Scientist: How does a binder grip a helical surface where charged side chains lie among greasy ones, when burying a charge costs it its water? The target is mitochondrial 5-demethoxyubiquinone hydroxylase and the binder is a nanobody, each numbered sequentially along its chain, without an antibody numbering scheme.

Target: STSSAALPPYRTAIVHPIVRVDHAGELAADSIYAGQLAVLPKNHRFVPVVEEMRREEKRHLDEMERLVAKYGVRPTALAPICSVAGFLLGAGTALMGEKAAMACTIAVEEVIGQHYNDQIKQLLADNPDAHRELVEKLVEFRDDEMEHHDTGVRHEGLEAPFYDALKTVIQTGCKTAIWITQRI

Starting nanobody: EVQLQASGGGFVQPGGSLRLSCAASGATLIIYAIGWFRQAPGKEREFVSAISWRNPNYHYYADSVKGRFTISRDNSKNTVYLQMNSLRAEDTATYYCAWDDGYLGSGEFKYWGQGTQVTVSS

Co-folded model of the target and the binder:
Amino acid sequence: STSSAALPPYRTAIVHPIVRVDHAGELAADSIYAGQLAVLPKNHRFVPVVEEMRREEKRHLDEMERLVAKYGVRPTALAPICSVAGFLLGAGTALMGEKAAMACTIAVEEVIGQHYNDQIKQLLADNPDAHRELVEKLVEFRDDEMEHHDTGVRHEGLEAPFYDALKTVIQTGCKTAIWITQRI
Amino acid sequence: EVQLQASGGGFVQPGGSLRLSCAASGATLIIYAIGWFRQAPGKEREFVSAISWRNPNYHYYADSVKGRFTISRDNSKNTVYLQMNSLRAEDTATYYCAWDDGYLGSGEFKYWGQGTQVTVSS
């Protein structure tokens, strides 16, 4: 719409869960990188890389908070838990080693990127004009997550010990958290 | 929905050049990446090249075409180009462009346009 005005009631039911889940996801992403940075030695070669990715997630979080306000979305009741869980995941994988920290990034970004893409498809199937601003932001965020995924690959994340097991655990947790956050 | 139209095929002598075009139309914001594939008669489709839709500096080539083929996209256009130089007889195939709307975990492109024939012969 030209004004980005209030949505019809049935579109509120589409938009609110999307914005709520994505806001929680950006909170978790910022916390993951904070946890990694709390563990990595300050002079570690990966620290500038993780700091840059965290700055981008903070920009995403700021934008999601704007969208929460714009659409009048109730933030998830699980927001504090998402932040704590994210921090512990980031710190825990970094304690396993710098390659495991990058594997965490790869695994999380794979799930989150696909989730953004599914949301974009849902919005376009409903009404592309009514959702233009949101679609454009989600496309931007999806593409940024690809950059983070590729950064993790370039920084030896696929070489992490027990990579397949680590990926499975992290991705199952991410998918479960998304499923729960869509409901509350 | 997104539609792809491949064009620019033809006959060329070995060592010659062709430029293929892949024009995208429709809901192009959903496009994540565009790839070129080729299929010679009796052979399986093979990957040729791919380019990120939003960041054209990210591009990839099959080993068999590196240094000879260049993929590009003008940021202001919904068209991806494949410049094919130093063409060889083994480059003869039907060339397809394809697009993917998802995060690239598998490397497979889901959606395909019609092909354009490239024939390299003396």

Colleague: All the structures and binding effects here are computed, and none is measured. Each design is compared with the parent, meaning the best design so far. The starting nanobody has no reliable binding pose.

Scientist: Give me a call on the binder's Tyr32→Asn in CDR1 with Tyr103→Leu in CDR3: keep, cut, or indifferent?

Colleague: Cut; predicted binding worsens. Two aromatic rings give way to a small amide and an aliphatic branch. Neither design docks reliably, so I can't tie the decline to a contact or to either replacement.

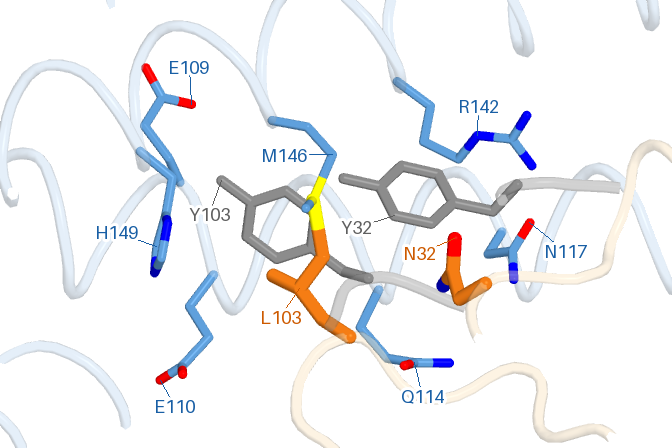
Tyr32→Asn and Tyr103→Leu with target residues including Glu110, Arg142 and Met146; close-ups show old side chains in gray, new ones in orange and the target's residues in blue. In every panel, a dashed line is a polar contact in that particular model; some don't hold up in repeat predictions, and the text doesn't count them.

Scientist: Is binding lost with Asp101→Pro in CDR3?

Colleague: No, it's predicted to be about preserved. Proline removes a charge and restricts the backbone, but the pose stays uncertain, so this says little about the position. The parent keeps Asp101.

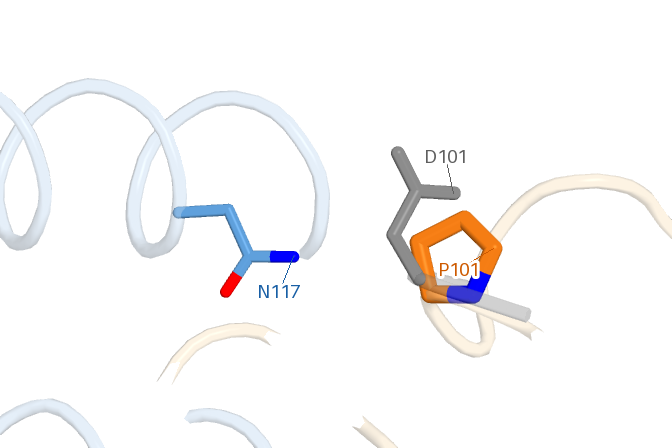
Asp101→Pro with target Asn117, the old binder overlaid on the new pose.

Scientist: What's your best estimate of whether Ile31→Phe in CDR1 strengthens, weakens or preserves binding?

Colleague: Weakens, by this prediction. A flat, larger ring replaces a branched chain, and there are no trustworthy contacts to explain the result. Ile31 stays.

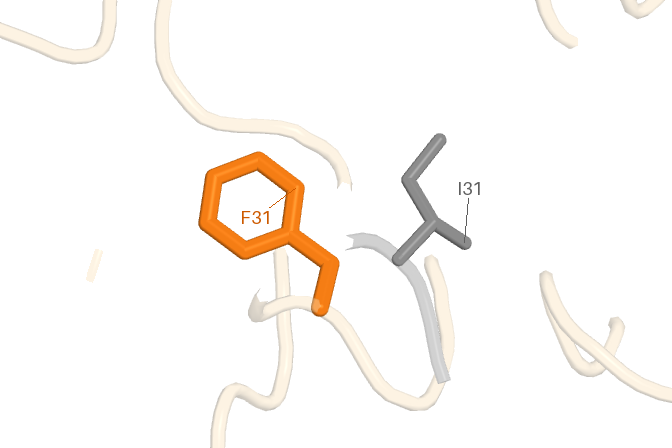
Ile31→Phe, with no target residue close enough to draw.

Scientist: Does the Ile30→Lys variant, next door, hold onto the target as well as before?

Colleague: No, it's expected to hold on less well. The loop may need a nonpolar side chain here, though that is a guess while both poses are unresolved. Ile30 stays.

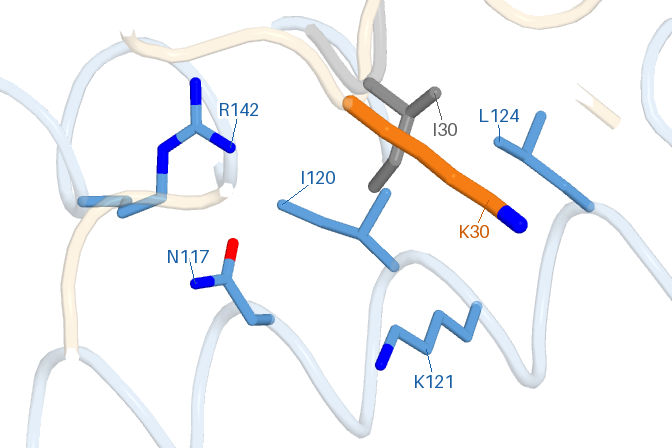
Ile30→Lys with target Asn117, Ile120, Lys121, Leu124 and Arg142.

Scientist: Keep, cut, or indifferent on Asn55→Phe in CDR2?

Colleague: Cut; computed binding worsens. A small polar residue becomes a bulky hydrophobic one, again without a settled pose to show why that matters.

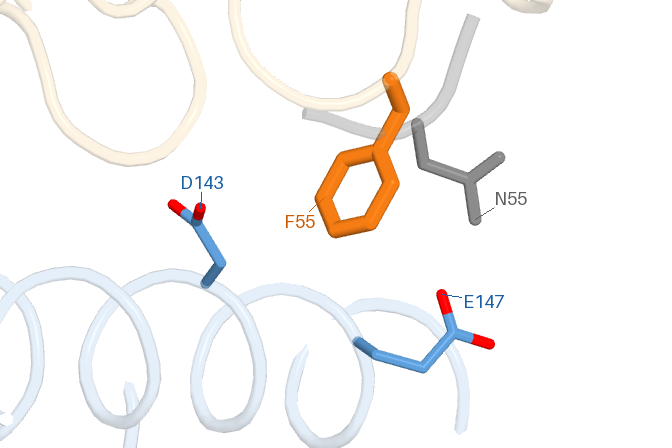
Asn55→Phe with target Asp143 and Glu147.

Scientist: Is binding lost with Tyr103→Arg in CDR3?

Colleague: No, the prediction is a large gain, and this design becomes the parent. A credible pose now emerges, yet Arg103 only grazes the target's His149, which hardly explains so much. Its positive charge may suit a surface rich in acids, or it may change how the loop sits.

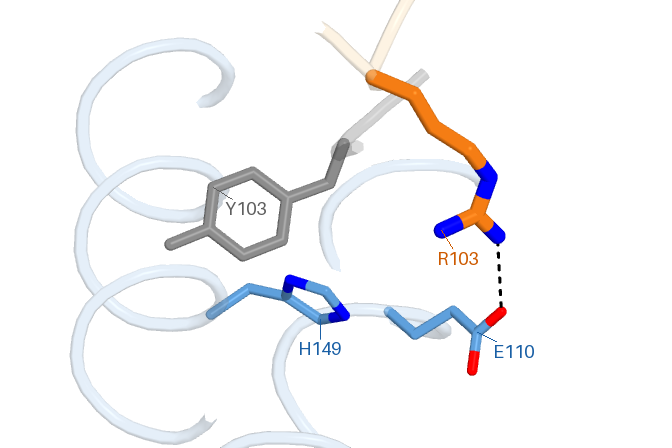
Tyr103→Arg with target Glu110 and His149, the old binder overlaid on the new pose.

Scientist: Would you estimate that the neighbouring Gly102→Phe strengthens, weakens or preserves binding?

Colleague: Roughly preserves it, by this estimate. Glycine just brushes the target's Met146, whereas the ring rests against Glu110, Gly113, Gln114 and Met146. There is evidently room for a side chain, but the added contact brings no clear benefit. The parent keeps glycine.

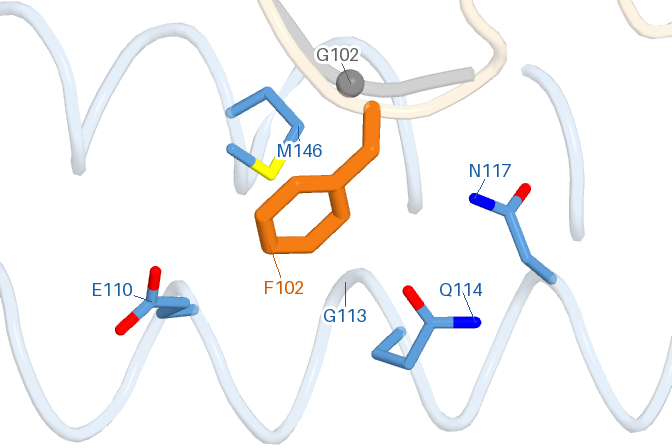
Gly102→Phe with target Glu110, Gly113, Gln114, Asn117 and Met146.

Scientist: Does the Asn55→Asp variant still hold on as well?

Colleague: No, it's modelled as holding on far less well. The binder's Asn55 has no lasting target contact, yet with aspartate the pose becomes unreliable. A negative charge could be unwelcome near this acidic surface, but neutral phenylalanine also did worse, so asparagine may be supporting the shape of CDR2. It stays.

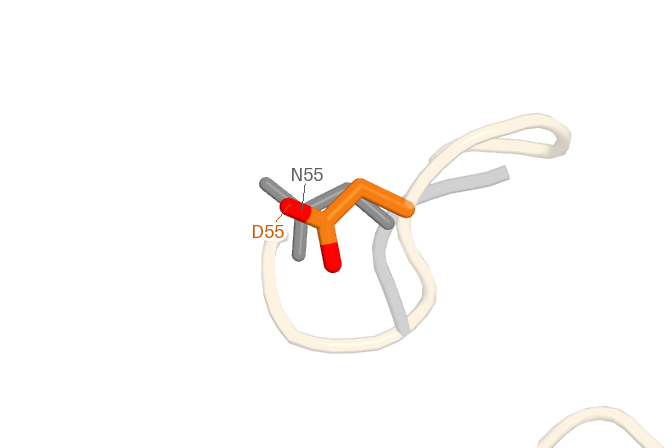
Asn55→Asp, with no target residue near enough to show.

Scientist: What's your call on Gly102→Pro?

Colleague: Cut; predicted binding worsens greatly. Glycine's light touch on the target's Met146 gives way to no dependable pose at all. Since the larger phenylalanine is tolerated, I suspect that proline's constrained backbone is the trouble.

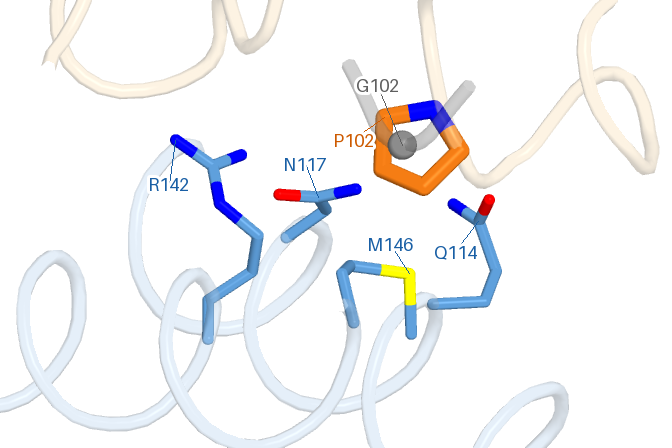
Gly102→Pro with target Gln114, Asn117, Arg142 and Met146, the variant overlaid on the earlier design's pose.

Scientist: Is binding lost with Arg54→Tyr in CDR2?

Colleague: Yes, computed binding declines. The binder's Arg54 forms a salt bridge with the target's Asp143, although it also lies close to the positive Arg142. Tyrosine leans on Met146 instead, and the nanobody docks differently. The bridge seems worth the nearby repulsion, though the changed pose clouds that inference. Arg54 stays.

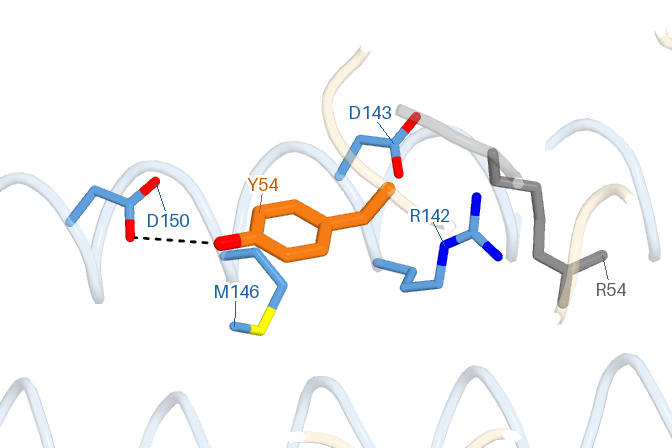
Arg54→Tyr with target Arg142, Asp143, Met146 and Asp150, the old binder overlaid on the new pose.

Scientist: What's your best estimate for Leu29→Ile in CDR1 together with Gly102→Ile in CDR3?

Colleague: They strengthen binding, by this prediction, and both pass into the new parent. Leu29 only skims the target's Val135, Val139 and Arg142, while Ile29 nestles against Val135, Glu136 and Val139. Ile102 extends glycine's faint contact into packing against Gly113, Gln114 and Met146. Both plausibly bury more nonpolar surface, but arriving together, neither can claim the credit.

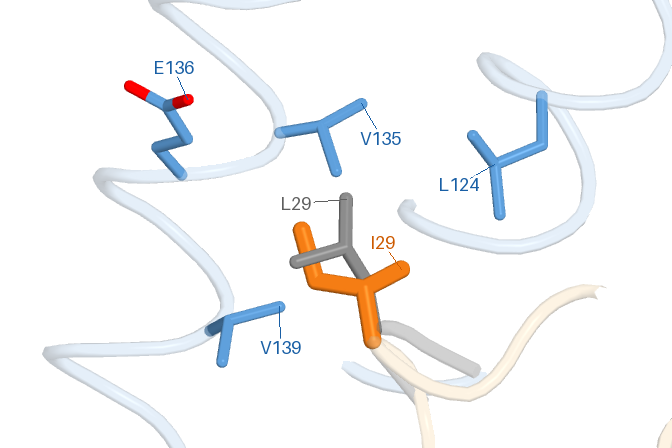
Leu29→Ile with target Leu124, Val135, Glu136 and Val139.

Scientist: With Ile29→Leu and, in CDR2, Ser52→Lys, does the nanobody hold on as well as before?

Colleague: No, it's expected to hold on far less well. Residue 29 leaves the target's Val135, Glu136 and Val139 for Leu124 and Pro128. Lys52 makes a salt bridge to Asp143 where serine had no stable contact, and the binder's Tyr32 gains packing on Arg142. However, Ile31 loses its backbone hydrogen bond to Arg142, and Asp101 loses its salt bridge to the target's Lys121. The new contacts apparently don't repay the lost ones. I can't separate the replacements, and both are dropped.

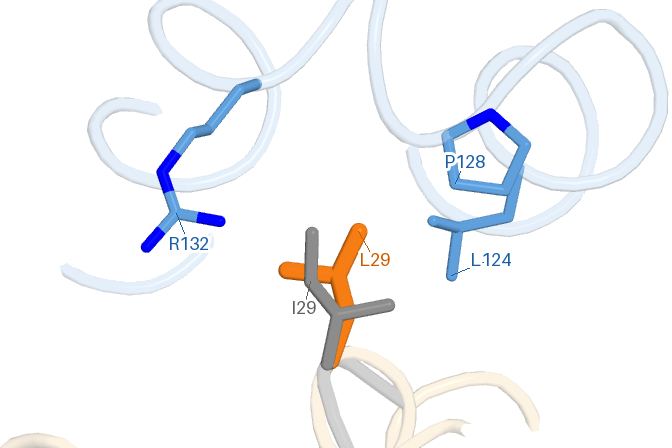
Ile29→Leu with target Leu124, Pro128 and Arg132, the old binder overlaid on the new pose.

Scientist: Keep, cut, or indifferent on Ile102→Phe with Ser106→Pro, both in CDR3?

Colleague: Indifferent; modelled binding is essentially flat. Phe102 retains isoleucine's partners and adds the target's Glu110, while residue 106 makes no steady contact in either form. Elsewhere, the binder's Tyr32 meets Arg142, its Lys110 hydrogen-bonds to Gln114, and its Tyr111 hydrogen-bonds to Lys121. A longer list of contacts need not mean a better design. The parent is unchanged.

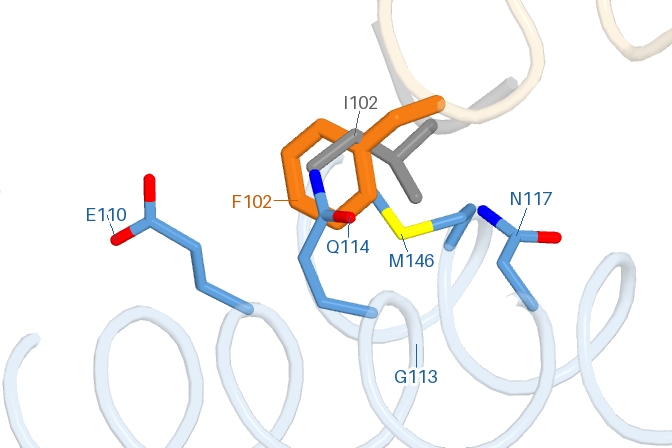
Ile102→Phe with target Glu110, Gly113, Gln114, Asn117 and Met146.

Scientist: Is binding lost with Arg103→Pro?

Colleague: Yes, predicted binding declines. Arg103 has no persistent target contact in this parent, whereas proline sits against Met146. The binder's Arg54 also gains packing on Asp143 and escapes the nearby charge of Arg142. All of that sounds helpful, so the contacts don't explain the loss. Arginine outdoes both tyrosine and proline here, perhaps through longer-range attraction or loop shape, and it stays.

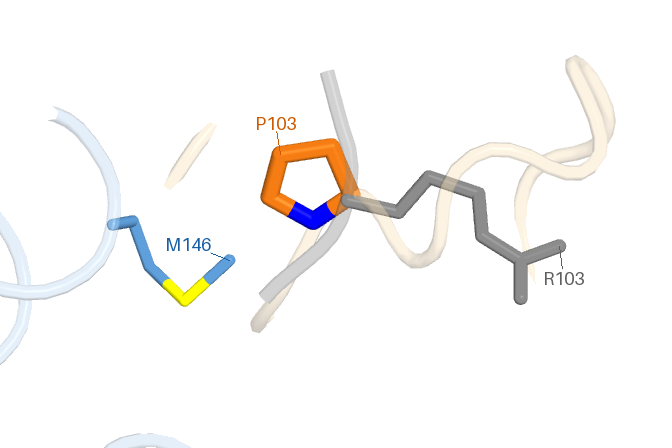
Arg103→Pro with target Met146.

Scientist: Could you estimate whether Tyr58→His in CDR2 with Asp101→Leu in CDR3 strengthens, weakens or preserves binding?

Colleague: Weakens it greatly, by this estimate. His58 trades tyrosine's packing on the target's Glu147 for a hydrogen bond. Leu101 keeps the packing and backbone hydrogen bond to Asn117, but loses aspartate's side-chain hydrogen bond to that residue and the backbone bond to Arg142. It also merely lies against Lys121, where aspartate formed a salt bridge. Losing that polar network is a plausible cause, though His58 may contribute. Neither replacement is kept.

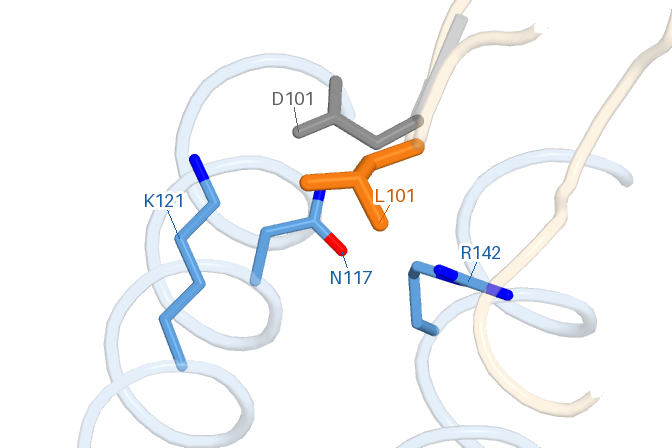
Asp101→Leu with target Asn117, Lys121 and Arg142.

Scientist: Does the Tyr58→Lys variant hold onto the target as well as before?

Colleague: Yes, and even better, according to the prediction, so it becomes the parent. Tyrosine rests on the target's Glu147 without balancing its charge, while lysine forms salt bridges with Glu147 and Asp150. A flexible, positive side chain seems well matched to these neighbouring acids. The binder's Ile29 also gains packing on Leu124, and Tyr32 on Arg142, which may help.

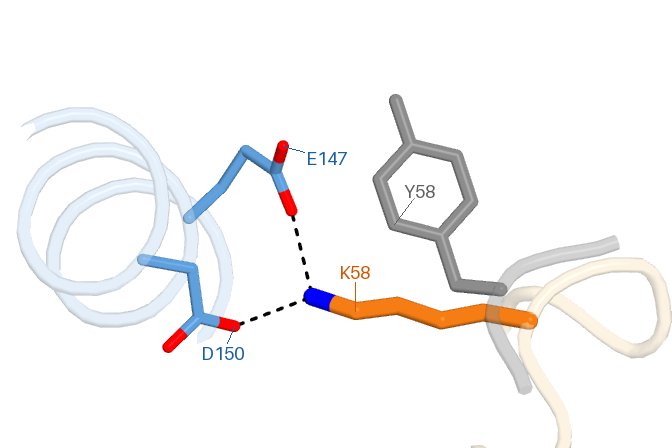
Tyr58→Lys with target Glu147 and Asp150.

Scientist: Which design comes out best overall?

Colleague: That one, carrying Leu29→Ile, Tyr58→Lys, Gly102→Ile and Tyr103→Arg. It is predicted to bind far better than the start, with a confidently modelled interface.

Final nanobody: EVQLQASGGGFVQPGGSLRLSCAASGATIIIYAIGWFRQAPGKEREFVSAISWRNPNKHYYADSVKGRFTISRDNSKNTVYLQMNSLRAEDTATYYCAWDDIRLGSGEFKYWGQGTQVTVSS

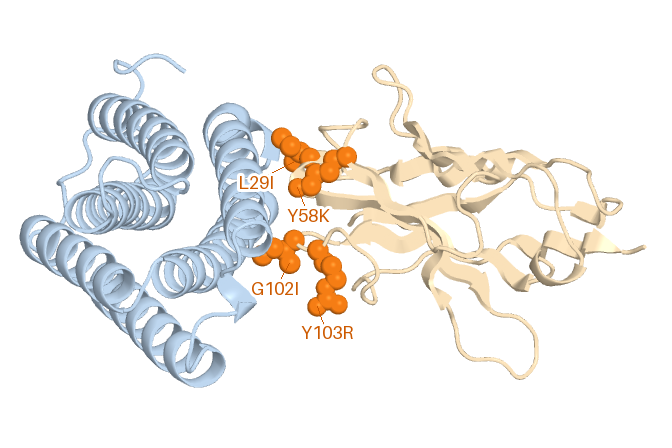
The whole final complex, with the target in pale blue, the binder in pale orange and side chains that differ from the start as orange spheres.

Scientist: So what does this target want from a binder?

Colleague: The predictions favor nonpolar packing combined with well-placed charges. In CDR1, branched hydrophobic side chains fit: Ile29 against the target's Leu124, Val135, Glu136 and Val139, and Ile30 against Ile120. The backbones of Ile30 and Ile31 hydrogen-bond to the target's Arg142, and aromatic Tyr32 covers Arg142, Asp143 and Met146.

In CDR2 they favor positive side chains, with Arg54 paired to the target's Asp143 and Lys58 to Glu147 and Asp150. In CDR3, the modelled interface has acidic Asp101 pairing with the target's Lys121 while its backbone bonds to Asn117 and Arg142. Hydrophobic Ile102 lies against Gly113, Gln114 and Met146, and the binder's Lys110 hydrogen-bonds to Gln114. Arg103 and Asn55 are favored too, though direct contacts don't say why.

The predictions argue against proline at binder positions 102 and 103, aspartate or phenylalanine at 55 and tyrosine at 54, and more tentatively against lysine at 30 and phenylalanine at 31. They also discourage adding contacts at the expense of the existing bonds to the target's Lys121 and Arg142.